Interviewer: Which surface of the target does the binder cover?

Designer: A mostly loop-built patch of a pentapeptide repeat-containing protein from Actinomycetes, where hydrophobic side chains are bordered by arginines and aspartates.

Interviewer: Here is the target: PDRSGADLAGADLRGADLRRADLRGTVLIGADLRRADLRGADLLGADTRGADLGGTDLRDALFLTRTQLDAARGDRVTHLPAWADRPAHWPA

And the starting 64-residue minibinder: MRSLSDLSPEQRASFLASLRRLYRRSREEGYVPDVEAFLELAIAVYSEQAGDSDREEIERAVLQ

A model of the two together, with the target as the first chain:
Amino acid sequence: PDRSGADLAGADLRGADLRRADLRGTVLIGADLRRADLRGADLLGADTRGADLGGTDLRDALFLTRTQLDAARGDRVTHLPAWADRPAHWPA
Amino acid sequence: MRSLSDLSPEQRASFLASLRRLYRRSREEGYVPDVEAFLELAIAVYSEQAGDSDREEIERAVLQ
């Protein structure tokens, strides 16, 4: 789905199918993305401060950055690309 | 500015493989016109993992 530049602050996106979604520049501040499928989604410039990524699938996400992960909350079942270090503030 | 040498060998290989997939998709979808545009974007976005000195290594990896 094309969400480019959208304001999704605080949105309930739990379990959403966002595979290959265009989320460039999307405001995801405080969004609930628990168990959402973001495989292949384009996150270039997306603002993830305070977003909940518990159980979210971020494998193959495009332009996912360490800064975006650090700004968000995740958990031990959040699926990250192999190159990405899991933020220290996320629960084990 | 970070550099690929700051990544473990396993992380570096995974990162470069991810960039290759990203490049291929970016070309398929029309996000970038060529590899040079992609490299400029990738270095800017991933400045925590790679810097300007890594440009040639990234280019080789994504064009494989």

What kind of evidence are we discussing?

Designer: Every structure and binding outcome here is computed, with no experimental measurement behind it.

Interviewer: Is S14→A/G51→A likely to strengthen binding?

Designer: No, it is probably neutral. In the binder's first helix, alanine rests against target A82 as serine does, while loop position 51 makes no lasting contact either way. The starting design remains the baseline.

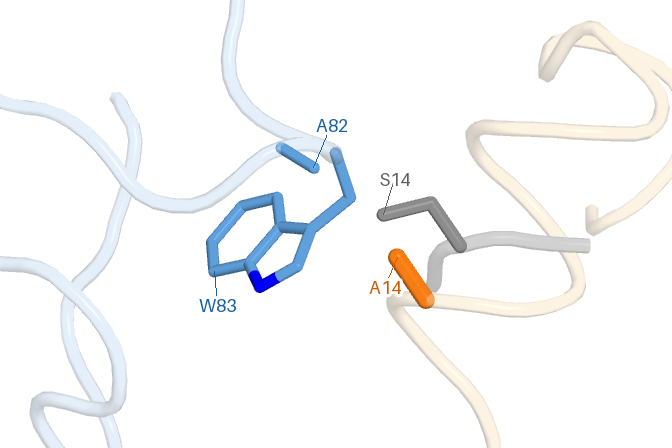
S14→A beside target A82 and W83, with the old side chain gray, the new one orange and target residues blue. Throughout, dashed lines are the polar contacts of just the one model drawn; the text goes by what most predictions agree on, which may be fewer bonds.

Interviewer: Is the R25→E/Y46→I variant predicted to bind less well than the baseline?

Designer: Yes, less well, and it cannot be placed reliably. Binder R25, in the first helix, hydrogen-bonds to the target backbone at R20 and G40. The binder's loop residue Y46 does so at F63 and L64, and also touches T65 and W83. Neither replacement side chain can donate those bonds, so either could be responsible.

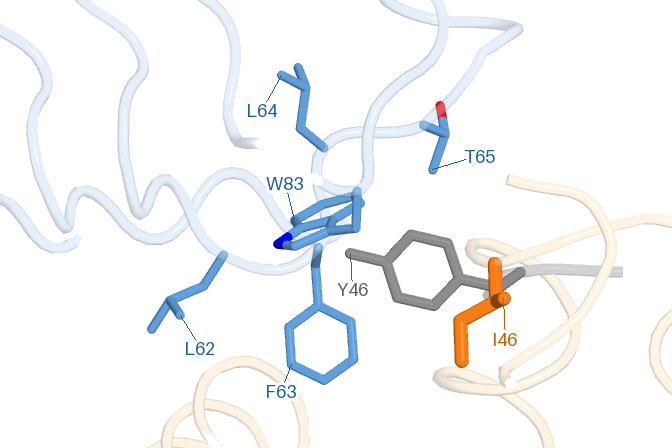
Y46→I with target L62, F63, L64, T65 and W83.

Interviewer: What is the expected net effect of F15→I/R25→L?

Designer: A net loss, with no dependable binding position. The baseline's F15, in the first helix, lies against target W83. Isoleucine gives up that aromatic pairing and leucine gives up R25's hydrogen bonding, but their effects cannot be separated.

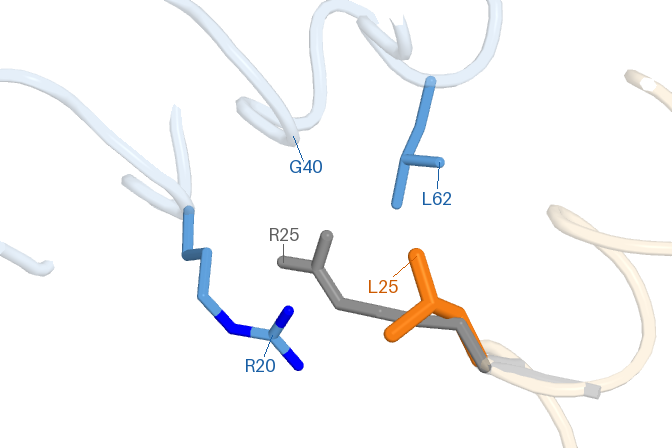
R25→L laid onto the earlier pose, near target R20, G40 and L62.

Interviewer: Is S14→D/V45→Y likely to improve binding?

Designer: No, it probably weakens it, and the placement becomes uncertain. Binder V45, in the second helix, touches target F63. Tyrosine may crowd that spot, or aspartate's charge may sit poorly beside target A82.

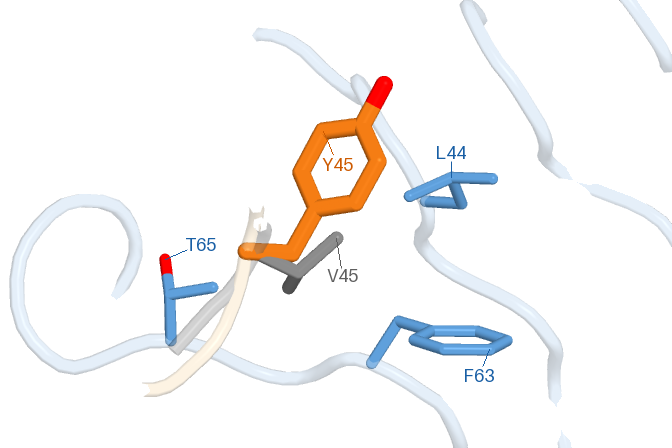
V45→Y laid onto the earlier pose, near target L44, F63 and T65.

Interviewer: Does S18→I/V45→Q bind less well in the predictions?

Designer: Yes, and no trustworthy arrangement emerges. Binder S18, in the first helix, only grazes target W83. Isoleucine adds bulk there, while glutamine brings a polar group to the hydrophobic contact with target F63. Either might hurt.

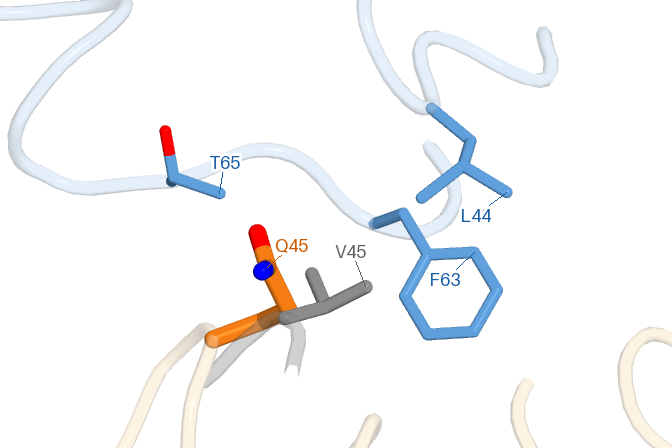
V45→Q with target L44, F63 and T65.

Interviewer: What net effect is computed for F15→D/L22→F/R25→Y?

Designer: A net loss, again without a settled position. The baseline's L22, in the first helix, nestles against target L62 and F63. This variant enlarges it, puts charge beside target W83 and removes the backbone-binding arginine, so no single cause stands out.

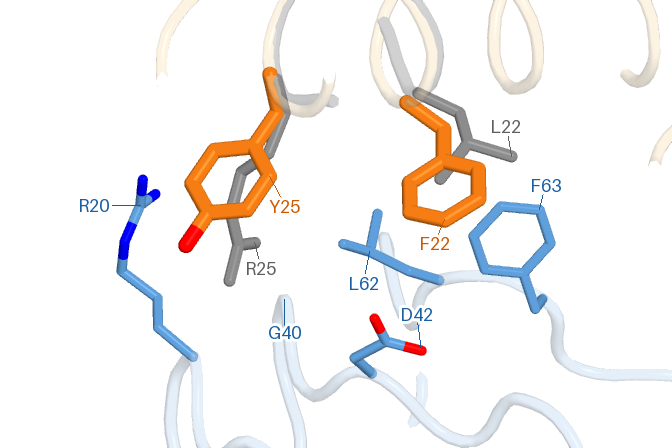
R25→Y and L22→F laid onto the earlier pose, near target R20, G40, D42, L62 and F63.

Interviewer: Is L22→E likely to strengthen binding?

Designer: Yes, likely by a large margin, and it becomes the baseline. Glutamate keeps the contacts with target L62 and F63 and adds a hydrogen bond to the F63 backbone. Binder F38, in the second helix, now reaches F63, although V45 loses it and Y46 loses its bond to target L64. The new bond or the adjusted fit may explain why a charged residue suits this hydrophobic spot.

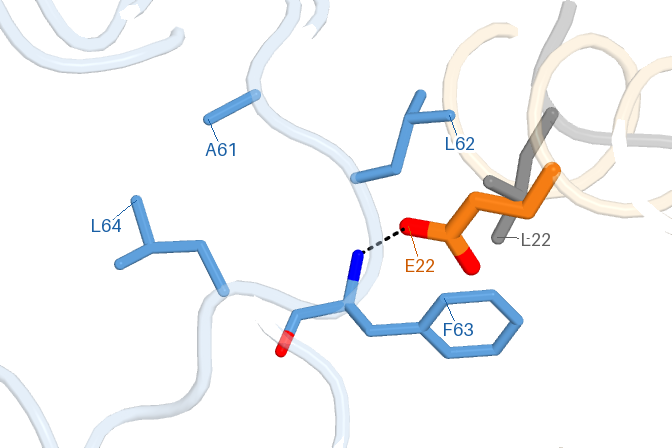
L22→E with target A61, L62, F63 and L64.

Interviewer: Is S14→A alone predicted to bind less well?

Designer: Yes, far less well. In this baseline, serine hydrogen-bonds to the backbone of target W83. Alanine still touches A82 and W83 but loses that bond. Binder Q49, in a loop, also leaves W83, while V45 regains target F63. The missing bond may contribute in this setting.

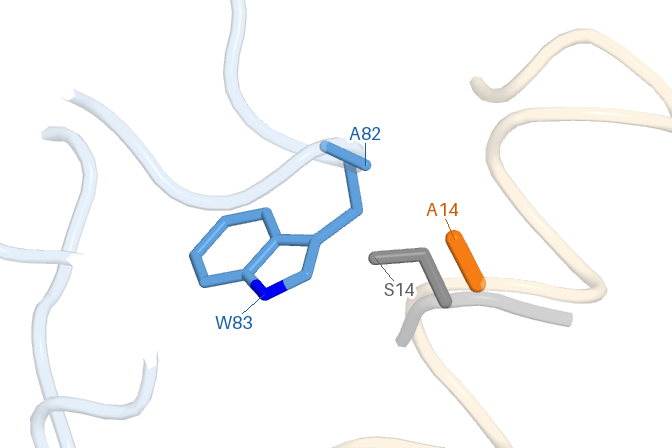
S14→A with target A82 and W83.

Interviewer: What is the expected net effect of S18→T/E22→A/Y46→F?

Designer: A net gain, making this the baseline. Threonine only brushes target A61, L62 and W83. Alanine still meets L62 and F63, and phenylalanine touches F63, T65 and W83. Both hydrogen bonds from these positions to the F63 backbone disappear, but the binder's loop residue Y31 gains one to target D42 and a contact with L44. Better overall packing may compensate, though no one mutation can take the credit.

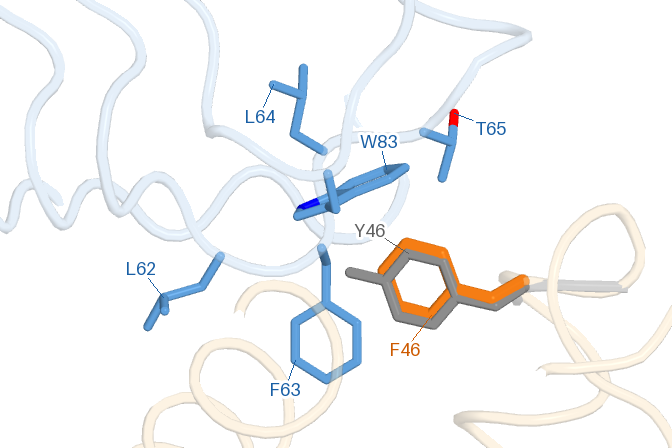
Y46→F with target L62, F63, L64, T65 and W83.

Interviewer: Is S14→A/P33→Q likely to strengthen binding?

Designer: Yes, likely, and both mutations join the baseline. Alanine again touches target A82 and W83 without serine's backbone bond, and binder loop position 33 has no stable contact before or after. Binder T18 now settles against W83, and Y31 against target F63. The lost bond is evidently dispensable here. Replacing proline might let the loop adjust, but the contacts don't establish why S14→A fares so differently in different settings.

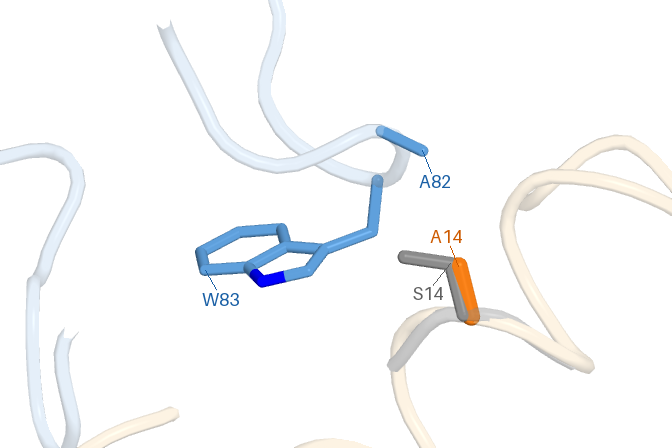
S14→A beside target A82 and W83.

Interviewer: Is Q11→L/L41→M/F46→S modelled to bind less well?

Designer: Yes, far less well, with no reliable placement. Binder Q11, in the first helix, hydrogen-bonds to target D85 and the W83 backbone, which leucine's side chain cannot do. Binder L41, in the second helix, touches target L44 and F63, and methionine changes its shape. Serine removes the ring that spans target F63, T65 and W83. Any of these could matter.

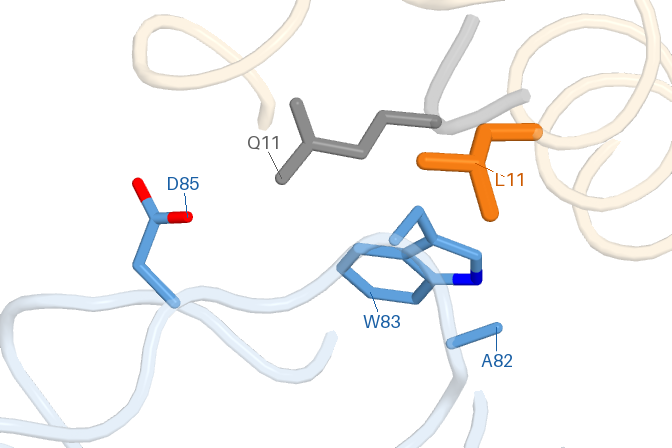
Q11→L with target A82, W83 and D85.

Interviewer: What net effect is predicted for F15→V/F38→L?

Designer: A large net loss, and the binder sits differently. The baseline's two phenylalanines meet target W83 and F63. Valine instead lands on target A9, I29 and G30, while leucine has no persistent contact. The rings may together help hold the binder on its original patch.

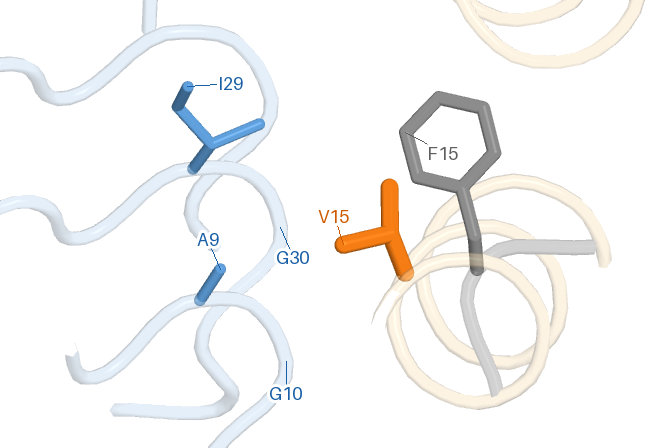
F15→V with the old binder laid onto the new pose, near target A9, G10, I29 and G30.

Interviewer: Is F38→L/Q49→R likely to improve binding?

Designer: No, it probably weakens it greatly, and the binder's position is unresolved. Leucine removes the ring facing target F63, and arginine puts a longer, charged side chain where glutamine touches target W83. Both variants containing F38→L fare badly, but neither isolates it.

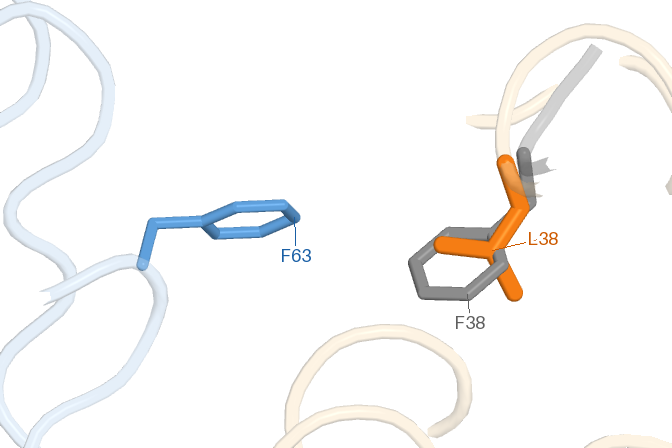
F38→L laid onto the earlier pose, beside target F63.

Interviewer: Is F15→R expected to bind less well?

Designer: Yes, far less well, with no credible docking. This mutation stands alone, so the loss belongs to binder position 15. Arginine can stack on tryptophan, but here target W83 seems to prefer an uncharged aromatic partner, consistent with the isoleucine, aspartate and valine variants.

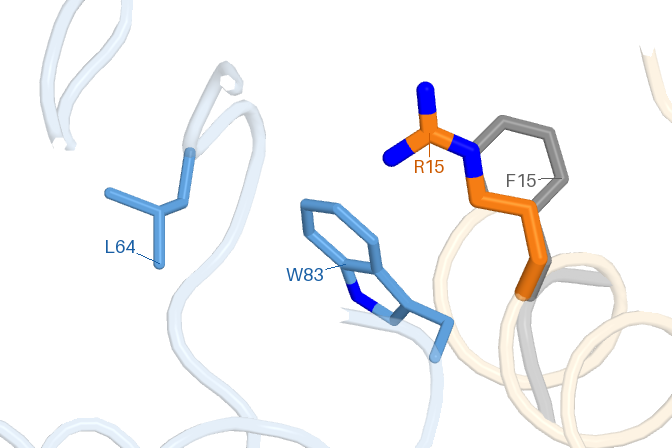
F15→R with target L64 and W83.

Interviewer: What is the computed net effect of A22→M?

Designer: A large net loss. Methionine still touches target L62 and F63, and binder R25 gains a bond to the target's R20 backbone. However, binder Y31 and L41 lose target L44, and V45 loses F63. Hydrophobic bulk here may disturb neighboring contacts, which also fits the leucine and phenylalanine results. Glutamate may offset its size with its backbone bond.

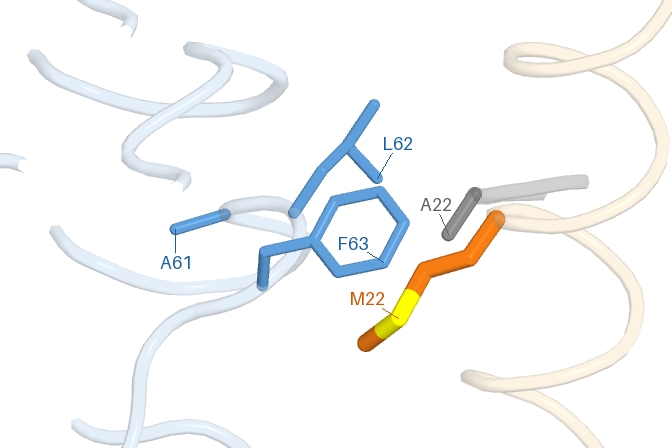
A22→M with target A61, L62 and F63.

Interviewer: Is F46→Y likely to strengthen binding?

Designer: No, it is probably neutral, so phenylalanine stays. Tyrosine keeps the contacts with target F63, T65 and W83, adds L64, and hydrogen-bonds to the F63 and L64 backbone, while binder T18 loses its hold on W83. The ring seems to matter more than the hydroxyl, whose bonds may only repay the cost of shedding water.

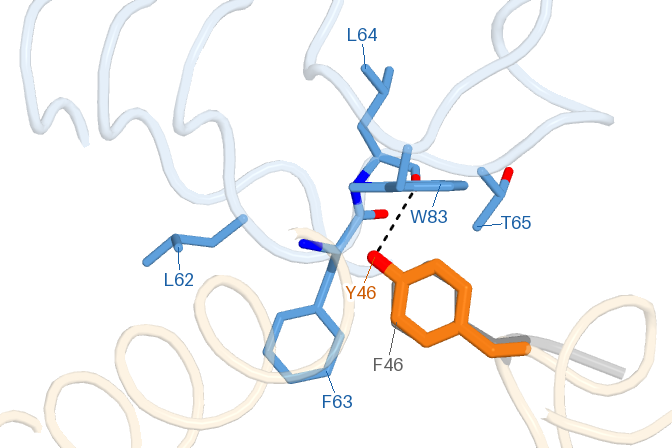
F46→Y with target L62, F63, L64, T65 and W83.

Interviewer: Which design comes out best overall?

Designer: The one carrying S14→A/S18→T/L22→A/P33→Q/Y46→F. It is predicted to bind far better than the start, with a confidently modelled interface.

Its sequence is: MRSLSDLSPEQRAAFLATLRRAYRRSREEGYVQDVEAFLELAIAVFSEQAGDSDREEIERAVLQ

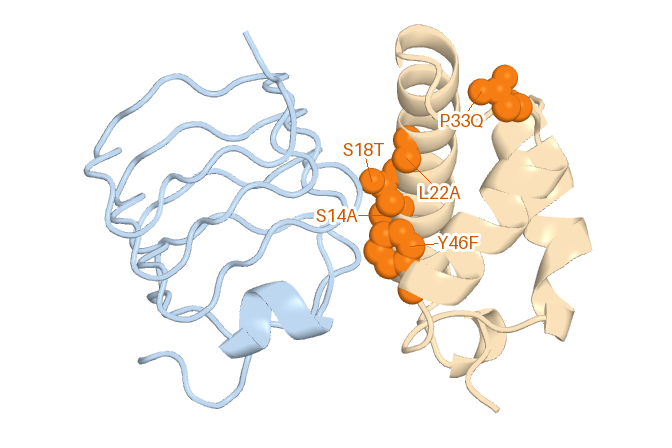
The whole final complex, with the target pale blue, the binder pale orange and side chains that differ from the start as orange spheres.

Interviewer: What does this target want from a binder?

Designer: The predictions favor close packing around two aromatic target residues. F63 is surrounded by binder A22, Y31, F38, L41, V45 and F46, while W83 meets Q11, A14, F15, T18, F46 and Q49. That suggests keeping phenylalanine at 15, probably also at 38, phenylalanine or tyrosine at 46, and aliphatic side chains at 41 and 45. Small residues suit 14 and 18, although the choice at 14 depends on context. Position 22 takes alanine or a hydrogen-bonding glutamate.

Around the rim, the favored design pairs binder Q11 with target D85, R21 with D60 in a salt bridge, R25 with the G40 backbone and Y31 with D42, though none is tested alone. The predictions argue against charge at 15, hydrophobic bulk at 22, and assuming that an extra hydrogen bond makes a better interface.